Interviewer: The target is small ribosomal subunit protein eS6 from unclassified Halobacteriales: MAEFQIVVGDPSDGTTYQLEIDGQDANRFIGRSLGEEVDGDAIGLSGATLELTGGSDTAGRPMRADVHSPDTESILVTGGTGYQPARDGERSRVTVRGAEISDETRQINVKVASDDVDVAAVLGDGDDGSDDE

The starting antibody Fv, numbered sequentially along each chain, is: VH: EVQLQESGPSLVKPSQTLSLTCSVTGDSINRHERSWIRKFPGNKLEYMGYILFFGRTNYHPSLKSRISITRDTSKNQYYLQLNSVTTEDTATYYCARQSDNYWGQGTSVTVSS VL: DIVLTQSPATLSVTPGDSVSLSCRASQSVKKFLHWYQQKSHESPRLLIKYYSKLASGIPSRFSGSGSGTDFTLSINSVETEDFGMYFCQQSDDDSDTFGGGTKLEIK

Structure prediction before any mutation:
Amino acid sequence: MAEFQIVVGDPSDGTTYQLEIDGQDANRFIGRSLGEEVDGDAIGLSGATLELTGGSDTAGRPMRADVHSPDTESILVTGGTGYQPARDGERSRVTVRGAEISDETRQINVKVASDDVDVAAVLGDGDDGSDDE
Amino acid sequence: EVQLQESGPSLVKPSQTLSLTCSVTGDSINRHERSWIRKFPGNKLEYMGYILFFGRTNYHPSLKSRISITRDTSKNQYYLQLNSVTTEDTATYYCARQSDNYWGQGTSVTVSS
Amino acid sequence: DIVLTQSPATLSVTPGDSVSLSCRASQSVKKFLHWYQQKSHESPRLLIKYYSKLASGIPSRFSGSGSGTDFTLSINSVETEDFGMYFCQQSDDDSDTFGGGTKLEIK
């Protein structure tokens, strides 16, 4: 079933943490889209709120917030995630992953939207999810 | 290669506590959701409960007053404790990382005087 | 409490037949419905995840369909190794409830 690598950004100090989740914790992300919030309980941050900021699928395709789908889409772009134009104003078709989290998602980027949780105390030694102290 | 193995008594008297151990090799138990499932005579499955990555537990409501799932990461083991057993707790007990299809072989436990 | 009701309780078939097993939830479980197989003397095995997706290593003769409250496991051309118990399980809430099971047996 779904297993995600969560990349947690702490805006208060710029620190980044990594961990892996599955089971009921992963279920809390499925069906949510980039820009939405998820309870921090899913990663041990009780009392925090997490904002979904980005991610990628199991093939490494980046997610785009403006593509409202759990699936891959071929879209015409002038710039942004996954595209660098050869000439100014040039557009190209690229395949991207939509904004909705699914079991085909691999990495989910979040930022902590609440400052009442000591993120370093919870995640500081367990940023890959293997360390229980 | 991930392997799970249940161990514990095969016979427990009514009103006693059933204690089982799941020993894990090839994987760290402080990763992934870890669960206990049992199969009753008559081929009924019951999901007993789980322990999550950060140590949070959840239990089947009918068992919540008498079940405990714990772990020891230094031994790479997790445990089931079921208090005040009756003959209705006679079952085959499995430990599992079920989302990735890793199961123990199962251990048969009989509750009888 | 989410209750999963499986039907029929027993299904007797000849190898080569195609069959469908039903699972009905007492409330919507969205896409969080999974199917397990348990053969005699074996541990359970995940067949279908998220109502319709094959688990790794599972033959394509197995398929799943449905939504919300009504789900179906289909086996196209049953093989002799397919006989045993089949269980649905929901993971929409934390109880992770199993259904009562369907026994698939040789006629």

Designer: All structures and changes in binding here are computational predictions, not laboratory measurements.

Interviewer: The first trial is heavy-chain Asp100Asn. The aspartate sits near the target's Glu3 and Asp22. What happens?

Designer: Predicted affinity rises, and this becomes the baseline. Asparagine only grazes those acids, while heavy-chain Arg97 gains a salt bridge to target Asp22. Removing a repelling charge probably helps.

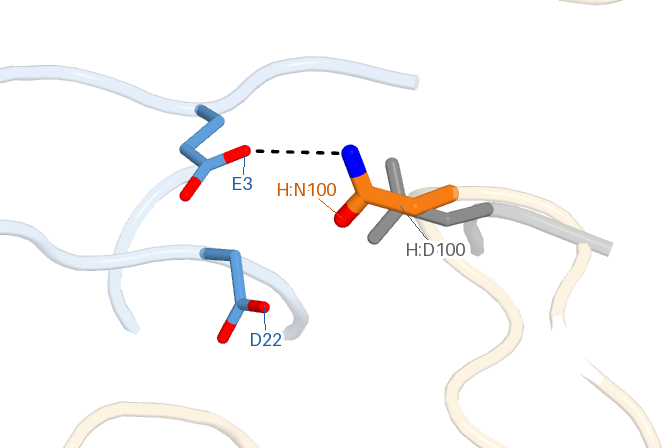
Heavy-chain Asp100Asn, with the old side chain gray, the new one orange, and target Glu3 and Asp22 blue. Here and below, any dashes link polar atoms that lie close in one sampled model; the text follows the consensus of the predictions, so the two can differ.

Interviewer: Light-chain framework Lys49 lies against target Met1 and pairs with Asp103. What about Lys49Gly?

Designer: It is predicted to bind worse, so lysine stays. Glycine makes no lasting contact, and losing both packing and charge pairing likely explains the drop.

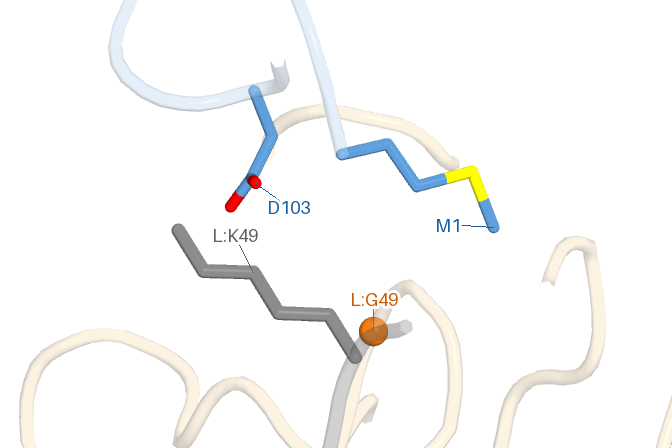
Light-chain Lys49Gly beside target Met1 and Asp103.

Interviewer: And heavy-chain Tyr50Thr, replacing a ring that rests on target Gln24?

Designer: The prediction hardly moves, and tyrosine stays. Threonine scarcely reaches Gln24, but heavy-chain Tyr47 and Asn58 gain hydrogen bonds to it, perhaps compensating.

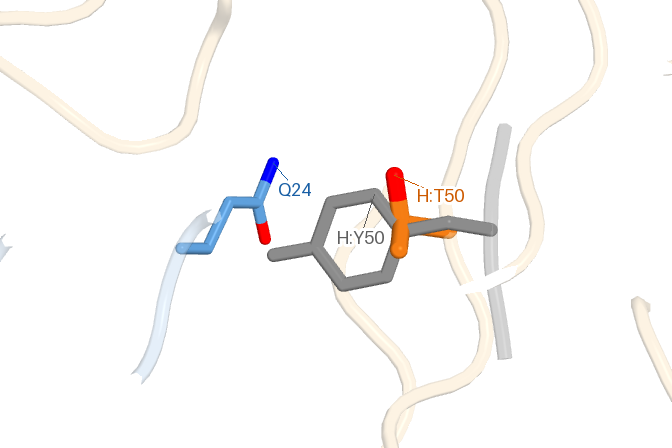
Heavy-chain Tyr50Thr beside target Gln24.

Interviewer: Heavy-chain Gly55, in CDR-H2, has no stable target contact. What does Gly55Gln do?

Designer: It comes out ahead in the prediction and is kept. Glutamine touches target Asp131 and hydrogen-bonds to the backbone of Ser130 and Asp132, apparently securing the acidic tail.

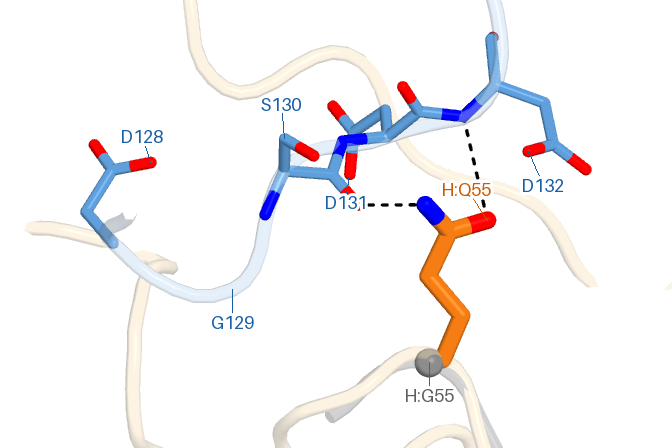
Heavy-chain Gly55Gln with target Asp128 through Asp132.

Interviewer: Light-chain Tyr50 contacts target Met1, Ile30 and Asp103, and hydrogen-bonds to Ala2's backbone. How does Tyr50Glu fare?

Designer: Predicted affinity falls sharply, and the edit is dropped. No reliable pose emerges, but replacing aromatic packing with an acid beside Asp103 is a plausible cause.

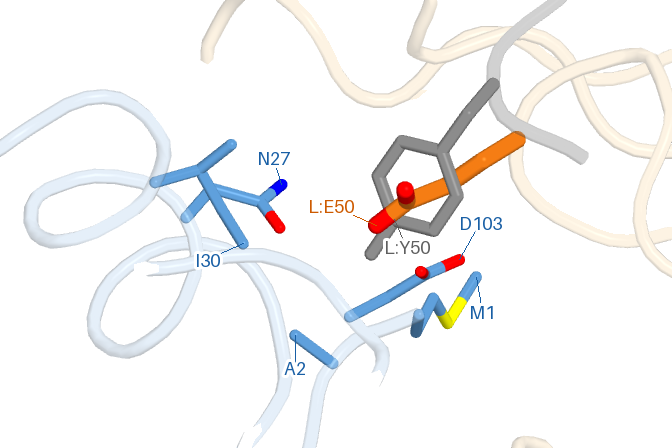
Light-chain Tyr50Glu with target Met1, Ala2, Asn27, Ile30 and Asp103.

Interviewer: What about light-chain Asp93Glu, where the CDR-L3 aspartate just brushes target Gln24?

Designer: Predicted binding is about level, so the baseline stands. Glutamate finds no steady partner, suggesting this side chain contributes little.

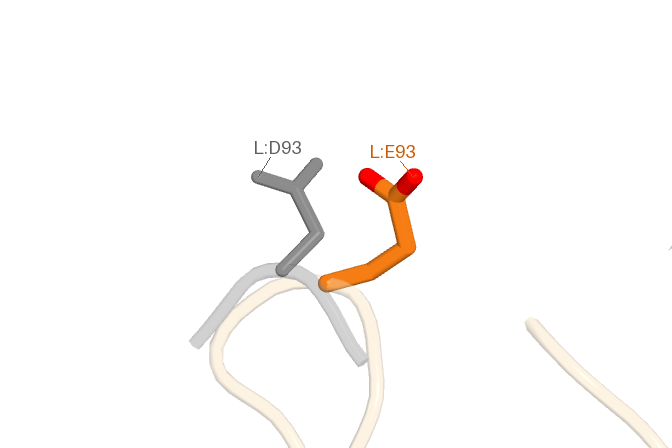
Light-chain Asp93Glu, with no target residue close enough to draw.

Interviewer: Next come heavy-chain Asn30Tyr, Phe53Ser, Phe54Arg and Ser99Thr together. Asn30 has no steady contact, Phe53 touches target Leu19, and Phe54 meets target Ile43, Gly44, Val122 and Leu123. Ser99 hydrogen-bonds to target Met1 and Asp22.

Designer: Predicted affinity is essentially unchanged, and none is kept. Tyr30 and Ser53 lack steady contacts, Arg54 skims the target, and Thr99 preserves serine's bonds. The contacts don't explain why the lost packing costs so little.

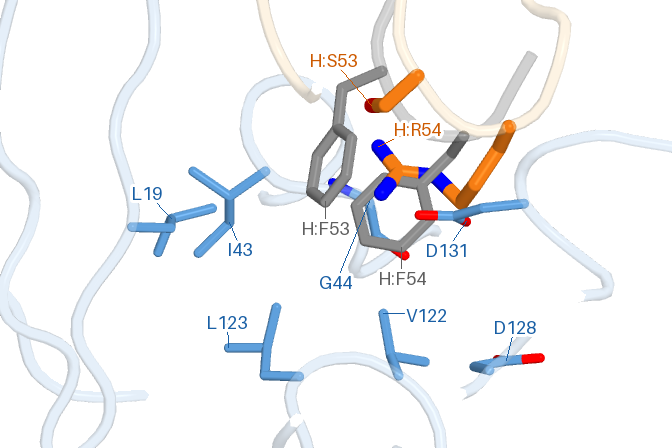
Heavy-chain Phe54Arg and Phe53Ser with target Leu19, Ile43, Gly44, Val122 and Leu123.

Interviewer: Take heavy-chain Glu33Asn and Ser99Asn with light-chain His34Trp and Lys53Asn. Glu33 holds target Asp22 through Gln24, Ser99 bonds to target Met1 and Asp22, His34 touches that methionine, and Lys53 pairs with target Asp103 and Glu104.

Designer: The set comes out far behind in the prediction and is discarded. Its pose is too uncertain to read. Disturbing several neighbors of Met1 and Asp22 may be responsible, but no edit can be singled out.

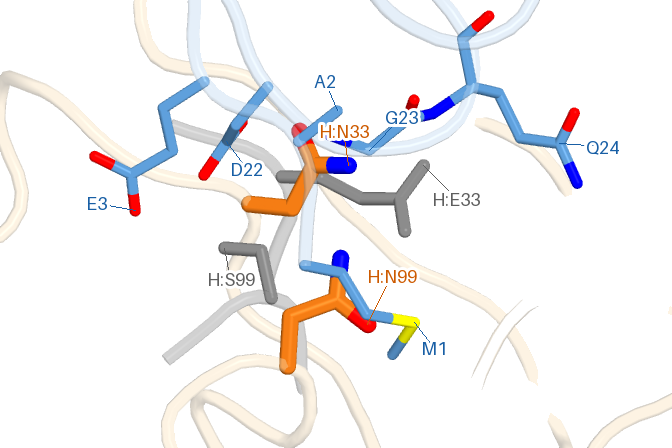
Heavy-chain Ser99Asn and Glu33Asn, overlaid on the earlier pose, with target Met1 through Glu3 and Asp22 through Gln24.

Interviewer: How about heavy-chain Arg31Ala, Glu33Pro and Leu52Trp with light-chain Phe32Leu? Besides Glu33's contacts, Arg31 grazes target Glu20 and Asp22, Leu52 meets target Asp25, and Phe32 covers target Asn27 and Ile30.

Designer: They are predicted to weaken binding greatly, so the baseline holds. There is no trustworthy pose. Proline cannot donate a backbone hydrogen bond, which might matter beside Asp22, though any of the four could contribute.

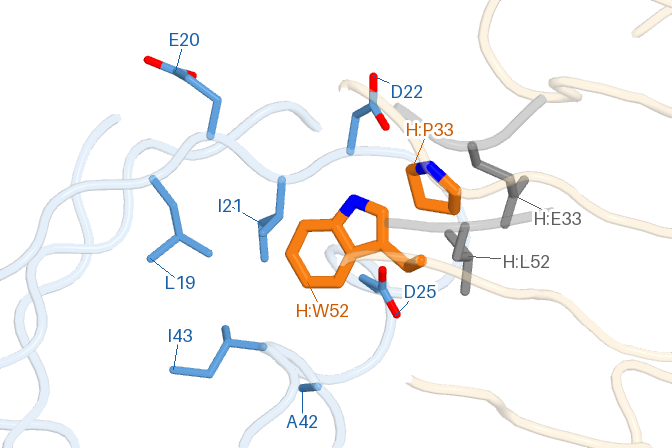
Heavy-chain Leu52Trp and Glu33Pro with target Leu19 through Asp22, Asp25, Ala42 and Ile43.

Interviewer: Now heavy-chain Phe53Lys and Gln98Ala come with light-chain Tyr51Ala and Lys53Thr. Phe53 rests on target Leu19, Gln98 brushes target Met1, Tyr51 has no steady contact, and Lys53 pairs with target Asp103 and Glu104.

Designer: This combination is predicted to bind better and becomes the baseline. Heavy-chain Lys53 still meets Leu19, adds target Glu20 and Ser130, and forms a salt bridge with Asp128. Heavy-chain Ala98 sits against Met1, and heavy-chain Asn30 gains hydrogen bonds to target Ser130 and Asp131. Light-chain Thr53 hydrogen-bonds to Asp103, while Ala51 remains uninvolved. A better hold on the tail may outweigh the salt bridges lost, including those of heavy-chain Arg97 and light-chain Lys49, but the credit belongs to the group.

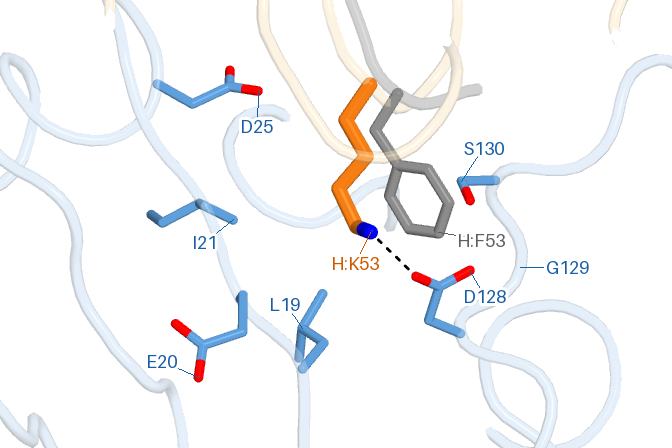
Heavy-chain Phe53Lys with target Leu19, Glu20 and Asp128 through Ser130.

Interviewer: Heavy-chain Phe54 now contacts target Leu19, Ile43, Gly44, Leu123 and Asp128 through Ser130. What does Phe54Arg do alone?

Designer: Predicted affinity falls, so phenylalanine stays. Arginine manages only a hydrogen bond to target Gly129's backbone, and heavy-chain Lys53 loses its salt bridge. The same edit was tolerated in an earlier group, so perhaps the ring matters more once the tail lies against it.

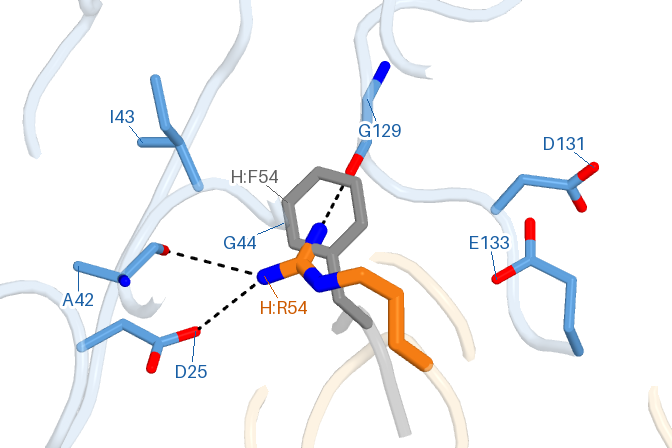
Heavy-chain Phe54Arg with target Ile43, Gly44, Gly129 and Asp131.

Interviewer: Consider heavy-chain Asn30Thr, Leu52Phe, Arg56Lys and Ser99Thr. Asn30 bonds to target Ser130 and Asp131, Leu52 touches target Gln24 and Asp25, Arg56 engages target Asp25 and Asp41's backbone, and Ser99 bonds to target Asp22.

Designer: That variant is predicted to bind much worse and is set aside. Thr30 shifts to target Gly129, Phe52 meets target Ile21, Asp22 and Asp25, Lys56 pairs with Asp25 and Asp41, and Thr99 retains Asp22. Several contacts with Ser130 disappear, which may contribute, but the edits cannot be separated.

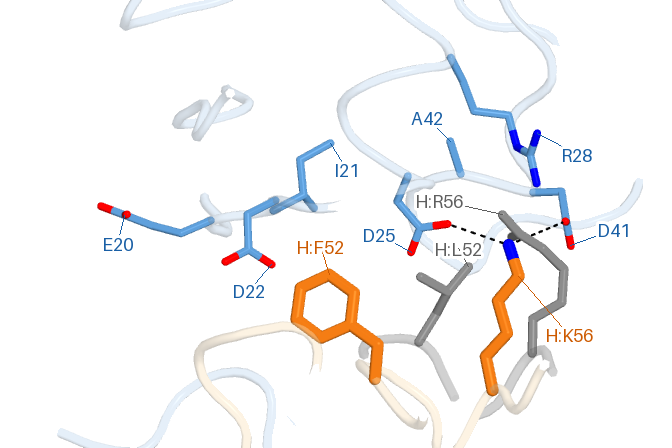
Heavy-chain Arg56Lys and Leu52Phe with target Ile21, Asp22, Asp25, Arg28 and Asp41.

Interviewer: Light-chain Asp96 hydrogen-bonds to target Gln24. What follows from Asp96Ile?

Designer: It roughly ties in the prediction and isn't adopted. Isoleucine leans on Gln24, and light-chain Asp94 gains a hydrogen bond to that residue, possibly offsetting the loss.

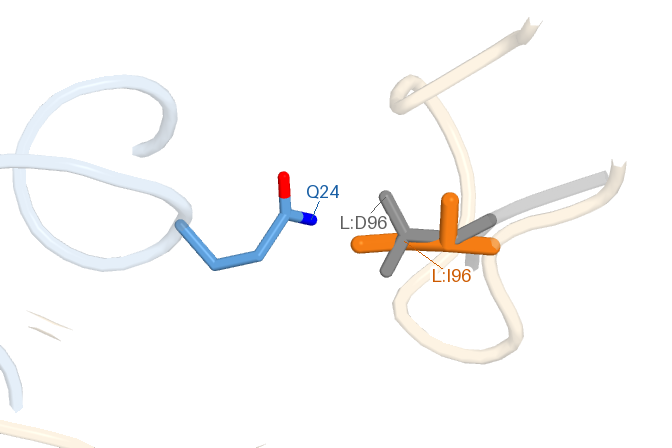
Light-chain Asp96Ile beside target Gln24.

Interviewer: And heavy-chain Leu52Arg, where leucine lies against target Gln24 and Asp25?

Designer: Predicted affinity holds about steady, and leucine stays. Arginine forms salt bridges with target Asp25 and Asp41, but nearby target Arg28 and some lost tail contacts may cancel the benefit.

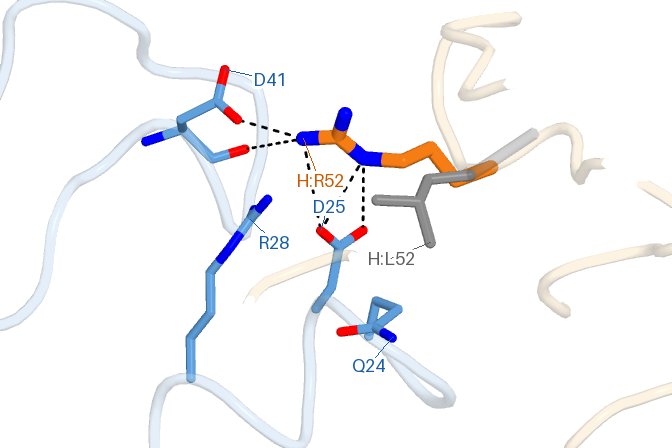
Heavy-chain Leu52Arg with target Gln24, Asp25, Arg28 and Asp41.

Interviewer: Heavy-chain Glu33 bonds through its backbone to target Asp22, touches Gly23 and hydrogen-bonds to Gln24's backbone. What about Glu33His?

Designer: It is predicted to weaken binding severely and isn't kept. Histidine adds contacts with Asp22 but loses the Gln24 bond, and heavy-chain Asn30 loses its bonds to the tail. Glutamate's reach to that backbone may be important, consistent with the groups containing asparagine or proline here.

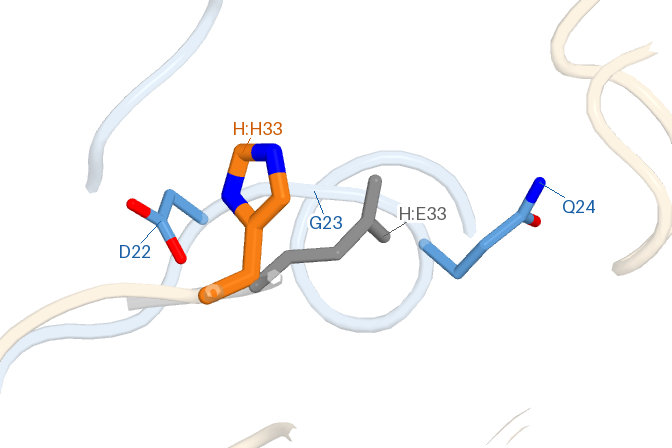
Heavy-chain Glu33His with target Asp22, Gly23 and Gln24.

Interviewer: What does heavy-chain Leu52Thr do to leucine's contact with target Gln24 and Asp25?

Designer: Predicted binding is much the same, leaving the baseline in place. Threonine retains contact with Asp25. With arginine also tolerated, this position seems fairly permissive.

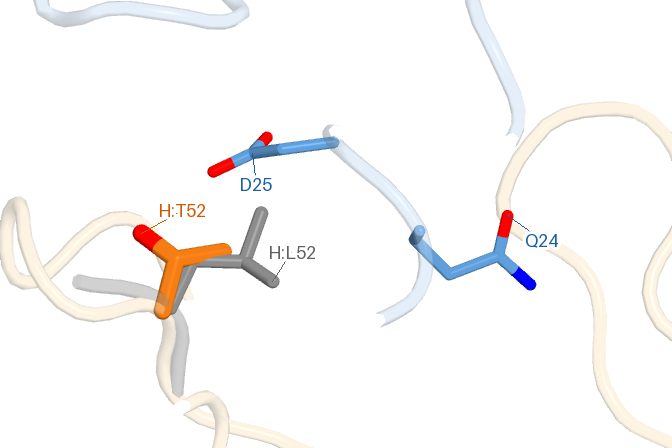
Heavy-chain Leu52Thr beside target Gln24 and Asp25.

Interviewer: Which design is best overall?

Designer: The one carrying heavy-chain Phe53Lys, Gly55Gln, Gln98Ala and Asp100Asn with light-chain Tyr51Ala and Lys53Thr. It is predicted to bind far better than the start, with a confidently modelled interface: VH: EVQLQESGPSLVKPSQTLSLTCSVTGDSINRHERSWIRKFPGNKLEYMGYILKFQRTNYHPSLKSRISITRDTSKNQYYLQLNSVTTEDTATYYCARASNNYWGQGTSVTVSS VL: DIVLTQSPATLSVTPGDSVSLSCRASQSVKKFLHWYQQKSHESPRLLIKYASTLASGIPSRFSGSGSGTDFTLSINSVETEDFGMYFCQQSDDDSDTFGGGTKLEIK

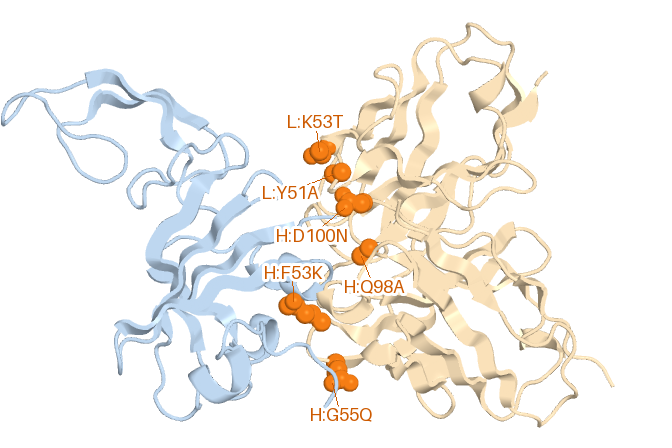
The final complex, with the target pale blue, the binder pale orange and the changed side chains as orange spheres.

Interviewer: So what does this target want from a binder?

Designer: The predictions favor glutamate at heavy-chain 33 to reach target Gln24's backbone, and neutral asparagine at heavy-chain 100 beside target Glu3 and Asp22. Around target Met1 and Asp103, they favor the ring of light-chain Tyr50 and the long, positive light-chain Lys49.

They also reward engaging the acidic tail, with aromatic heavy-chain Phe54 between it and the target's hydrophobic Leu19, Ile43 and Leu123. Polar heavy-chain Gln55 helps when introduced, though its tail contacts don't persist in the final model. Heavy-chain Asn30 and Lys53 hold the tail there, but neither is tested alone.

Heavy-chain 50 and 52 and light-chain 93 and 96 look more forgiving, and extra salt bridges alone guarantee no predicted gain. The predictions argue against placing acids beside the target's acids, replacing heavy-chain Glu33, or trading well-packed rings for charges.